Fitting an antibody to a DeoR family regulator

The site on this target, a DeoR family transcriptional regulator from Brochothrix thermosphacta, mixes charged side chains with greasy and aromatic ones across helices and loops. An antibody Fv must cover the nonpolar patches while giving partners to the polar groups it takes out of water.

Target sequence: MLKEERHKLILNELDATGLFDLKAFSRAYEMSEMTLYRDLQYLETTGKLIRISGGAKLLPIDSCVVCHKQPQSKRQRITLHLISGVEKKACCAHCALIYLEKHMKEVQQIF

Starting Fv: VH: EVQLLESGGGLVQPGGSLRLSCAASGFSFNLYIMSWVRQAPGKGLEWVSAIIGNKGRTYYADSVKGRFTISRDNSKNTLYLQMNSLRAEDTAVYYCARETVSRGRLADLWGRGTLVTVSS VL: QSVLTQPPSVSAAPGQKVTISCSGSSSNIGKYGVSWYQQLPGTAPKLLIYDNSNRPSGIPDRFSGSKSGTSATLGITGLQTGDEADYYCGTWDSSGKYAVFGGGTKLTVL

Modelled complex:
């Protein structure tokens, strides 16, 4: 199975059940646990999931793009509009500034 | 819309053959484990066979091993079950199902079923 | 013949509560999550509960699930006549490659 196809399968499991269980997936698809572990490391760096013991979980739709926590209140929520048209959420001004420091060229405006 | 639709059921003599089809729509069919589950009249659910995504690895219940062959055509989004050497005990409604694995055995999508009757 | 054992039938009056048990072993229910399926008369099974206690979207909270050791339980409160159906538990076999189902429980609402 190609790496890209394997990544789609991981994300589809997360979308369907909210969880990716590495050992269950390794048994069912007959894949190396080490291979799946590396896939989770990569996908986490792209912001598509967060790793947990034994697997991964889907980031909540409004989770912070930097720390991945849910905002404590709606008025603390900060939205970053990217030039690409994508929206990112930050839970606080500190996280928004961290994102801006690393992605200044990509951000169009902040609300 | 996400759906599964079985076809190909009917009446067949013992020792005969039949091929079931399951048309999938609305999802990335080639990525999922797909399975057949059957239900004899008035009886419970019995898992029959599964096929893993891109590799095409197959698994069978002991009751059908050697007689049934599961297959898929990802270009047509279609799952198949070739049933040979049919017996009266194979009489059942046959469902196709889509499966996920991370939270236990989870058939999250079922077709409406197709009836196979094996009778003299 | 079923790896998972369920009572053949249960009954209760409308508005009442009922529980349906599913008994397995350390190699299946003790190791893997349990799902529950509702099959209304003349229809395909529908996923009702997954991972012991989770409800898919659209399933009312009067349906609940739990697991203790090698047994799982489906609970239904506020019974309605439309709940009259067959209920199946499901999980994985010891290898994690094959599905196993309970024998089913017929719920009658009197």
């Amino acid at each position: 199975m190609l790496k890209e196809e394997r990544h789609k399968l991981i994300l589809n499991e997360l979308d369907a059940t909210g969880l990716f269980d590495l050992k269950a997936f390794s048994r069912a698809y007959e894949m190396s646990e080490m291979t799946l572990y590396r896939d989770l490391q990569y996908l986490e760096t792209t912001g598509k999931l967060i790793r947990i013991s034994g697997g991964a979980k889907l980031l909540p739709i409004d989770s912070c793009v930097v720390c991945h926590k849910q905002p404590q209140s709606k008025r603390q929520r900060i939205t970053l509009h990217l030039i690409s048209g994508v929206e990112k959420k930050a839970c606080c001004a500190h996280c928004a500034l961290i994102y801006l420091e690393k992605h200044m060229k990509e951000v169009q405006q902040i609300f | 819309e996400v759906q599964l639709l079985e076809s190909g059921g009917g009446l067949v003599q013992p020792g005969g053959s039949l091929r079931l089809s399951c048309a999938a729509s609305g999802f990335s069919f080639n990525l999922y484990i797909m399975s057949w589950v059957r239900q004899a009249p008035g009886k419970g659910l019995e898992w029959v066979s599964a096929i893993i995504g891109n590799k095409g690895r197959t698994y069978y219940a002991d009751s059908v091993k050697g007689r049934f062959t599961i297959s898929r055509d990802n270009s047509k989004n279609t799952l198949y079950l070739q049933m040979n050497s049919l017996r009266a005990e194979d009489t059942a409604v046959y469902y196709c199902a889509r499966e996920t694995v991370s939270r236990g055995r989870l058939a999250d999508l079922w077709g409406r079923g197709t009836l196979v009757t094996v009778s003299s | 013949q079923s790896v998972l054992t369920q009572p053949p039938s249960v009954s209760a009056a409308p508005g009442q509560k009922v529980t349906i048990s599913c008994s397995g072993s350390s190699s299946n229910i003790g190791k893997y999550g349990v799902s529950w399926y509702q099959q209304l008369p003349g229809t395909a099974p529908k996923l009702l509960i997954y991972d012991n206690s989770n409800r898919p979207s659209g399933i009312p909270d009067r349906f609940s699930g739990s697991k203790s050791g090698t047994s799982a339980t489906l609970g239904i409160t506020g019974l309605q006549t439309g709940d009259e159906a067959d209920y199946y538990c499901g999980t994985w076999d010891s290898s994690g490659k094959y599905a196993v189902f309970g024998g089913g429980t017929k719920l009658t609402v009197l």

All structures and outcomes here come from computational prediction, and none is measured. Residues are numbered sequentially along each chain, not by an antibody scheme. Each trial mutates the template, the best design so far, and is compared with it.

1. What does heavy-chain L to I at position 31, in CDR-H1, do? Prediction: binding is unchanged. The leucine rests against target K8 and L9, and its backbone hydrogen-bonds to target Y29. Isoleucine is similarly greasy, but the variant cannot be placed reliably, so its contacts are unknown. Leucine stays.

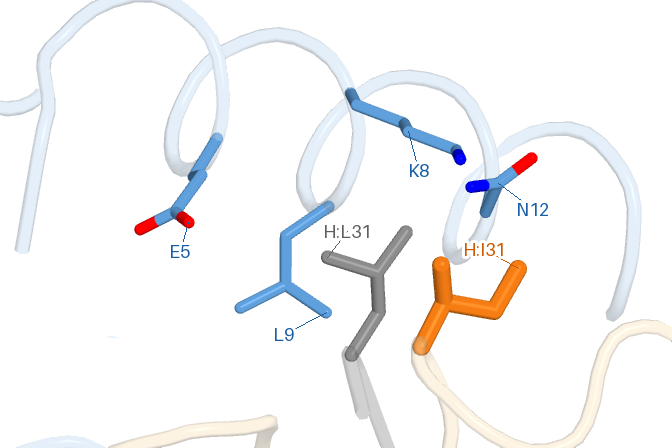
Heavy-chain L to I at position 31 near target K8, L9 and N12, with the old side chain gray, the new one orange and target residues blue. Each close-up shows one of several predicted models, with close polar atoms joined by dashes; some don't hold up in repeat predictions, and the text doesn't count them.

2. Can heavy-chain Y to E at position 32 replace a ring with an acid? Prediction: the variant comes out level. Packing against target N12 becomes a hydrogen bond to it, while heavy-chain L31 leaves target K8 and light-chain K97 loses its salt bridge to target E30. Gain and losses may cancel, and the template stands.

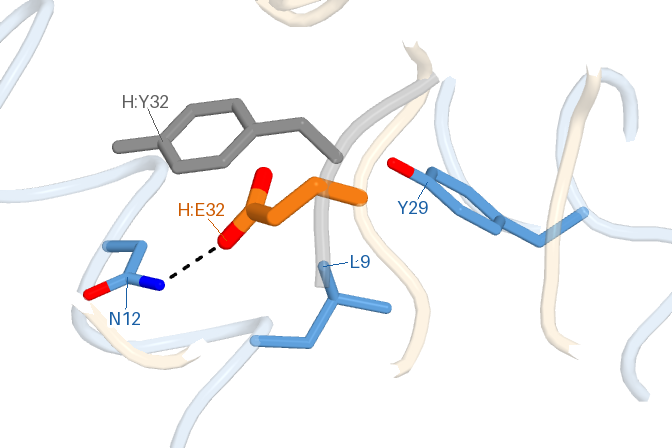
Heavy-chain Y to E at position 32, with target L9, N12 and Y29.

3. What follows from heavy-chain I to L at position 33, Y to R at 59 and R to Y at 103, with light-chain S to D at 95? Prediction: binding is reduced. In the template, heavy-chain I33 lies against target Y29, Y59 hydrogen-bonds to target E30, and R103 bonds to the target T17 backbone. Light-chain S95 only grazes target R27. No dependable pose emerges, and no single mutation can be blamed.

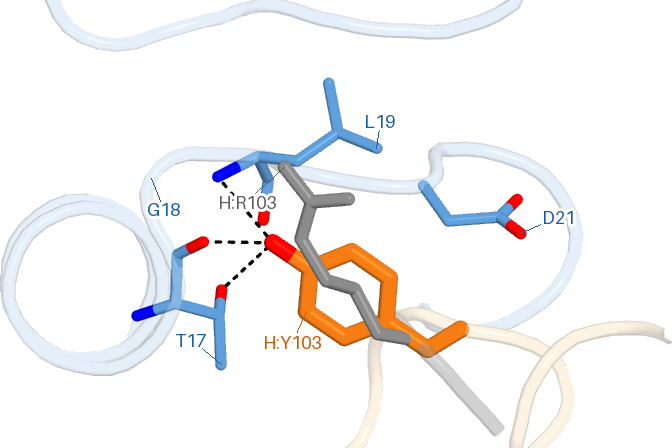
Heavy-chain R to Y at position 103, with target T17, L19 and D21.

4. How about heavy-chain I to L at position 52, R to N at 57 and S to P at 102, with light-chain Y to F at 32? Prediction: the modelled interface deteriorates. The pose is uncertain, but the chemistry suggests causes. Asparagine lacks the charge that pairs heavy-chain R57 with target E30, proline lacks the hydroxyl and backbone NH that heavy-chain S102 offers near target E13 and D21, and phenylalanine cannot keep the light-chain tyrosine's side-chain hydrogen bonding near target R27.

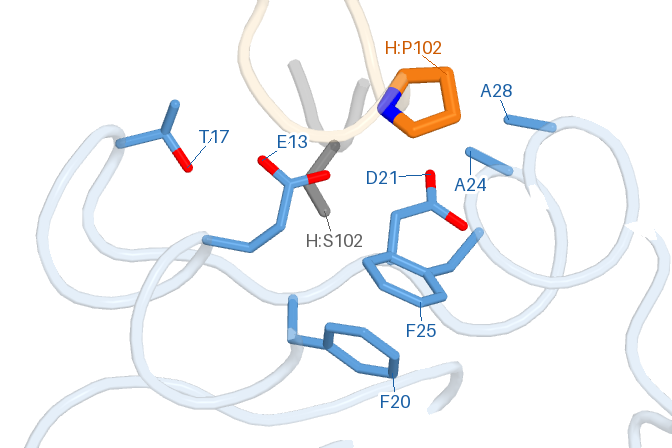
Heavy-chain S to P at position 102, laid onto the earlier pose, with target E13, F20 and D21.

5. What comes of heavy-chain N to F at position 54, in CDR-H2? Prediction: the modelled interface holds steady. The ring packs against target M1, which asparagine only brushes, but the salt bridge from light-chain K97 to target E30 disappears. The extra nonpolar contact brings no net gain and is not kept.

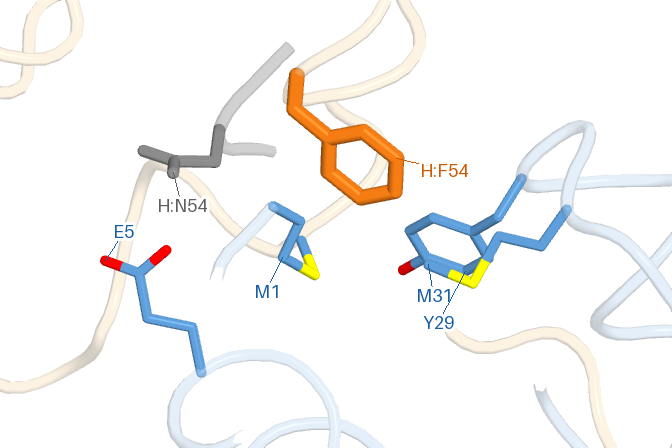
Heavy-chain N to F at position 54, with target M1, E5 and Y29.

6. And heavy-chain G to S at position 53? Prediction: this is expected to be a much stronger binder, and it becomes the template. Glycine has no steady contact, and serine only skims target L9 and Y29. However, heavy-chain L31 gains packing and a backbone hydrogen bond with target N12, and heavy-chain T100 reaches target T17. The benefit therefore seems indirect, perhaps from reseating the loops.

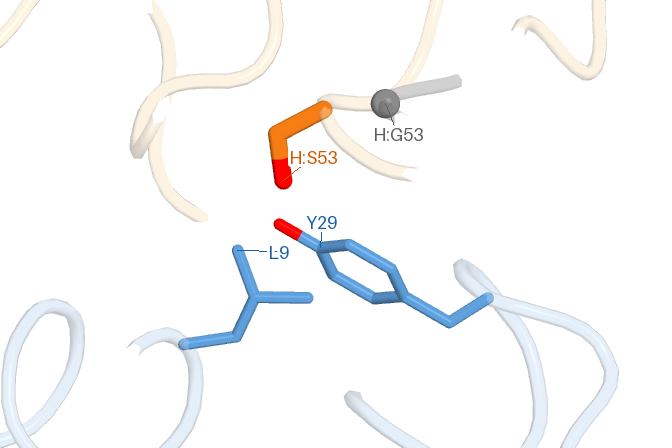
Heavy-chain G to S at position 53, with target L9 and Y29.

7. How does light-chain G to Y at position 96, in CDR-L3, fare? Prediction: it comes out behind. The glycine's backbone hydrogen bond to target R27 goes, and the ring finds no lasting partner. Heavy-chain L31 also loses target N12, despite new heavy-chain contacts with target E5, Y29 and M31. The bond to R27 may depend on glycine's small size or flexibility.

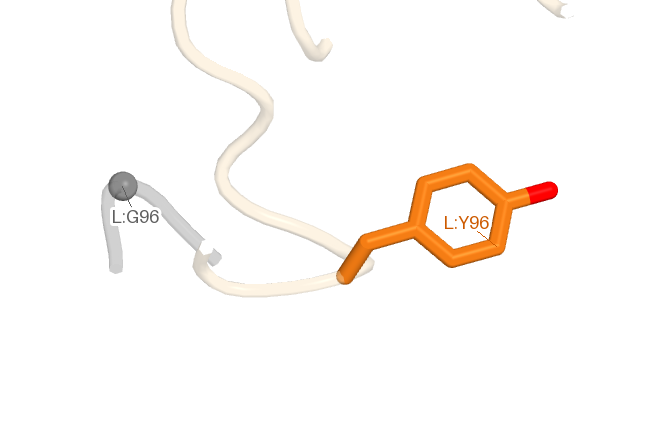
Light-chain G to Y at position 96, with the old binder laid onto the new pose and no target residue near enough to draw.

8. What happens with heavy-chain L to S at position 31? Prediction: binding is about the same. Serine gives up the packing on target K8 and L9 but retains target N12, including the backbone hydrogen bond. The main chain apparently matters more here than the greasy side chain. The template keeps leucine.

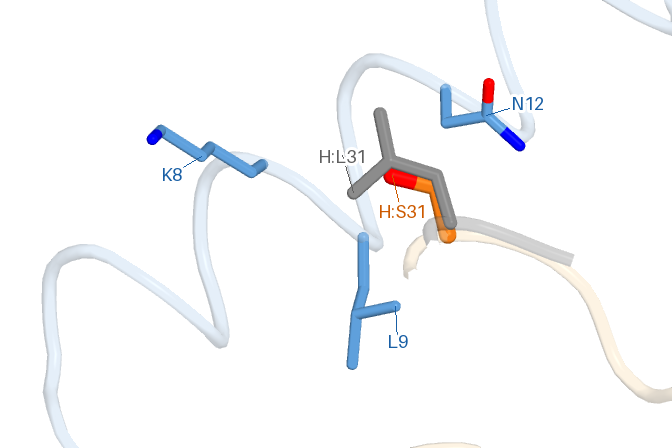
Heavy-chain L to S at position 31, with target K8, L9 and N12.

9. What of heavy-chain Y to L at position 32, Y to H at 59 and R to M at 103, with light-chain Y to N at 32? Prediction: the set is computed to be highly unfavorable. The pose shifts, and although heavy-chain L32 touches target N12 and E13, H59 loses the hydrogen bond to target E30 and M103 loses the one to the target T17 backbone. Heavy-chain L31 also lets go of target N12. These polar losses plausibly outweigh new backbone bonds elsewhere.

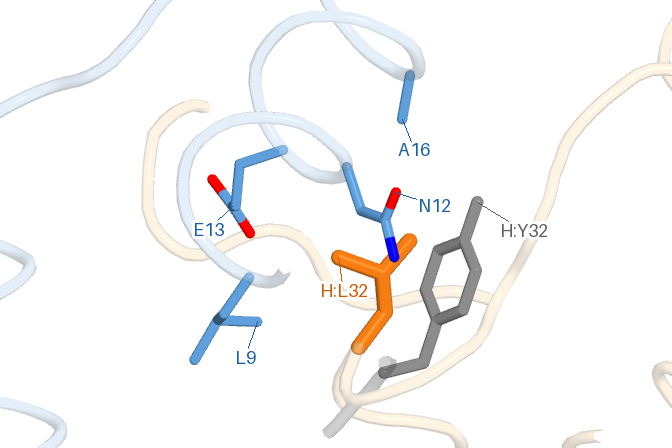
Heavy-chain Y to L at position 32, with target N12, E13 and A16.

10. What does heavy-chain N to G at position 54 bring? Prediction: the modelled interface improves, and this is the new template. Contact with target M1 actually fades, so contacts do not explain the gain. Since phenylalanine earlier added nothing here, loop flexibility may count for more than packing.

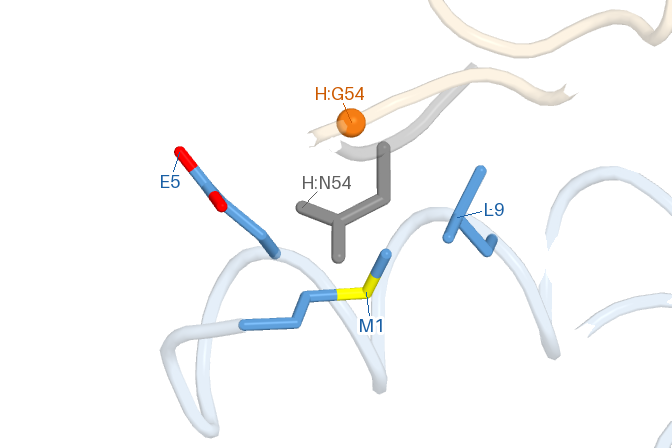
Heavy-chain N to G at position 54, with target M1, E5 and L9.

11. What results from heavy-chain L to I at position 31, Y to F at 32, I to A at 33 and S to V at 102? Prediction: binding is greatly reduced. No trustworthy pose is found. Valine lacks the hydroxyl that serine presents to target E13, and alanine would cover less of target Y29. Either could contribute, but neither is tested alone.

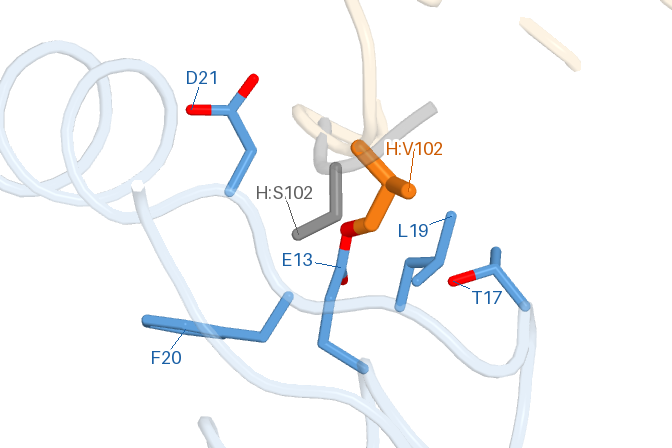
Heavy-chain S to V at position 102, with target E13, F20 and D21.

12. Where do heavy-chain S to T at position 28, I to T at 52 and S to G at 53, with light-chain S to Q at 95, lead? Prediction: the design comes out ahead, and all four enter the template. Heavy-chain T52 still packs on target Y29, G53 now bonds to that residue through its backbone, and R57 leans on it too, though V101 leaves target F25. Heavy-chain T28 and light-chain Q95 make little or no contact. A closer fit around Y29 may be responsible, but credit belongs to the group. The value of serine at 53 seems to depend on its neighbors.

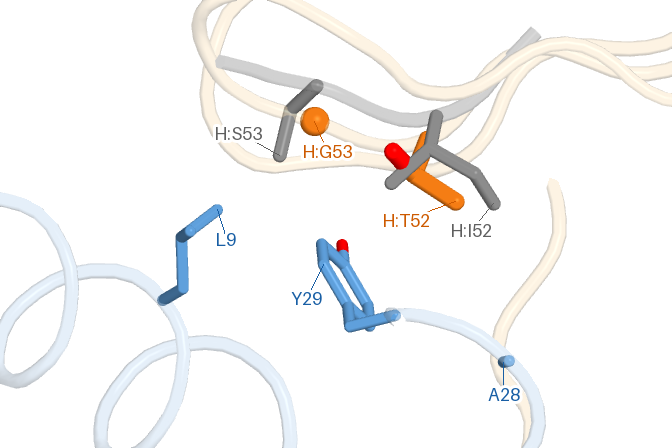
Heavy-chain S to G at position 53 and I to T at 52, with target L9, A28 and Y29.

13. What is the effect of heavy-chain G to E at position 53? Prediction: this is expected to be a far weaker binder. The model cannot settle on a pose. Glutamate would probably push bulk and charge against target L9 and Y29, where glycine's backbone makes its hydrogen bond.

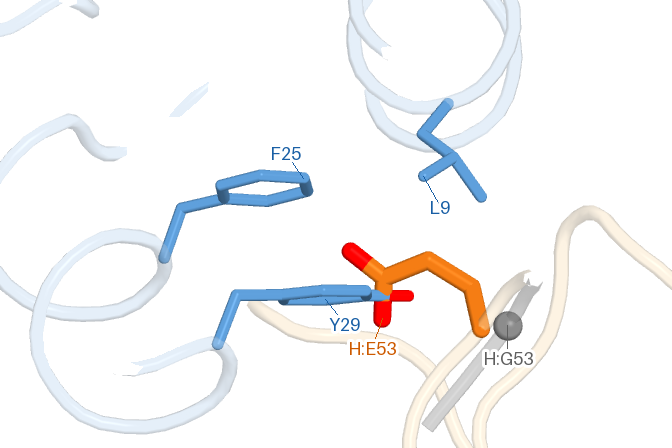
Heavy-chain G to E at position 53, laid onto the earlier pose, with target L9, F25 and Y29.

14. And heavy-chain G to N at position 53? Prediction: the modelled interface deteriorates sharply. Again the placement is unreliable. Asparagine is neutral, so charge alone is an unlikely explanation, and a polar group larger than serine's may simply fit poorly beside target L9 and Y29.

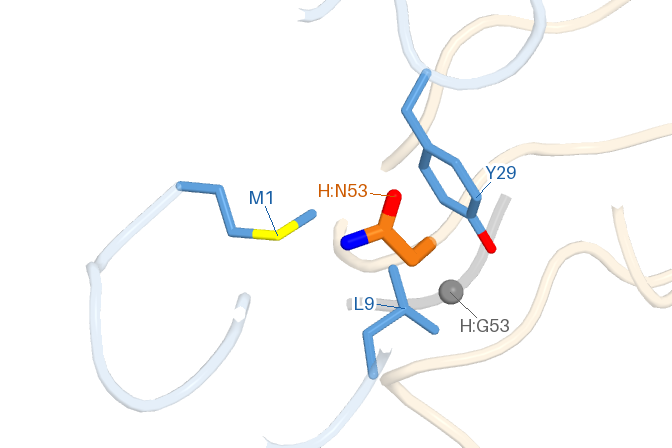
Heavy-chain G to N at position 53, with target M1, L9 and Y29.

15. How do heavy-chain L to I at position 31 and T to R at 100 combine with light-chain G to A at 96 and K to S at 97? Prediction: the variant falls far behind. Heavy-chain R100 gains a salt bridge to target E13, and new hydrogen bonds reach target E5 and K8. But heavy-chain I31 and Y32 lose target N12, heavy-chain G53 loses its bond to target Y29, and the light-chain links from these positions to target R27 and E30 vanish. The new charge pair apparently cannot offset such scattered losses.

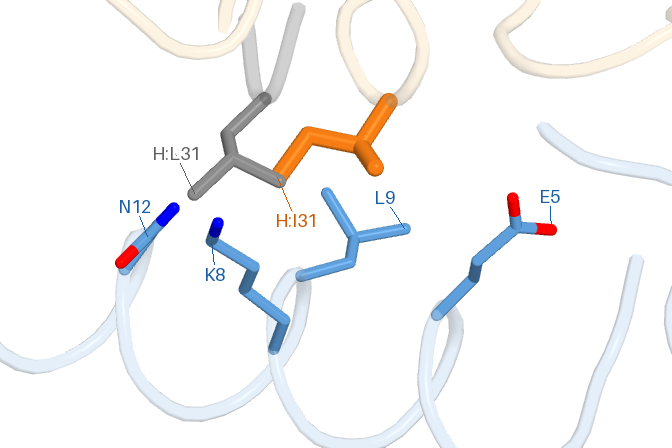
Heavy-chain L to I at position 31, with target E5, K8, L9 and N12.

16. What does heavy-chain G to M at position 53 do? Prediction: it is computed to be unfavorable. Methionine packs on target M1 and L9, and heavy-chain V101 regains target F25, but the backbone bond to target Y29 and heavy-chain R57's packing on it are gone. A greasy chain seems better tolerated than glutamate or asparagine, yet still too large.

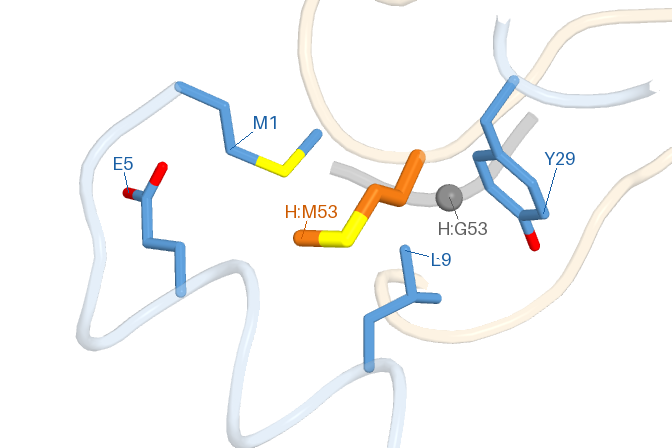
Heavy-chain G to M at position 53, with target M1, L9 and Y29.

The best design is that of trial 12, with a confidently modelled interface and much better predicted binding than the start. It carries heavy-chain T28, T52 and G54 and light-chain Q95, with heavy-chain position 53 back at glycine.

Final Fv: VH: EVQLLESGGGLVQPGGSLRLSCAASGFTFNLYIMSWVRQAPGKGLEWVSAITGGKGRTYYADSVKGRFTISRDNSKNTLYLQMNSLRAEDTAVYYCARETVSRGRLADLWGRGTLVTVSS VL: QSVLTQPPSVSAAPGQKVTISCSGSSSNIGKYGVSWYQQLPGTAPKLLIYDNSNRPSGIPDRFSGSKSGTSATLGITGLQTGDEADYYCGTWDSQGKYAVFGGGTKLTVL

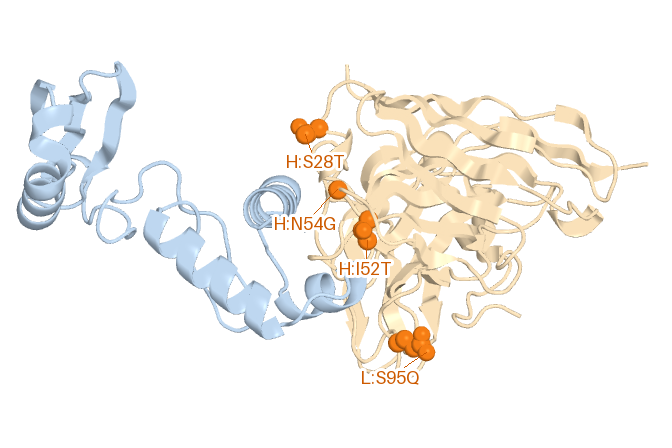
The final complex, with the target pale blue, the binder pale orange and side chains that differ from the start as orange spheres.

The predictions favor a close fit around target Y29, with packing from heavy-chain I33, T52 and R57, a very small residue at 53 and glycine at 54. Target E30 takes positive or hydrogen-bonding partners in heavy-chain R57 and Y59 and light-chain K97, although the lysine's bridge can lapse without net cost. In CDR-H3, heavy-chain V101 covers target A24 and A28, the small polar S102 bonds to target E13 and D21, and R103 bonds to the target T17 backbone. Support for these side chains comes from contacts and grouped mutations only. Heavy-chain position 31 tolerates serine while its backbone holds target N12, and light-chain position 96 does best as glycine beside target R27. The predictions disfavor bulk at heavy-chain 53 or light-chain 96, and mutation sets that strip out the hydrogen-bonding groups at heavy-chain 59, 102 or 103.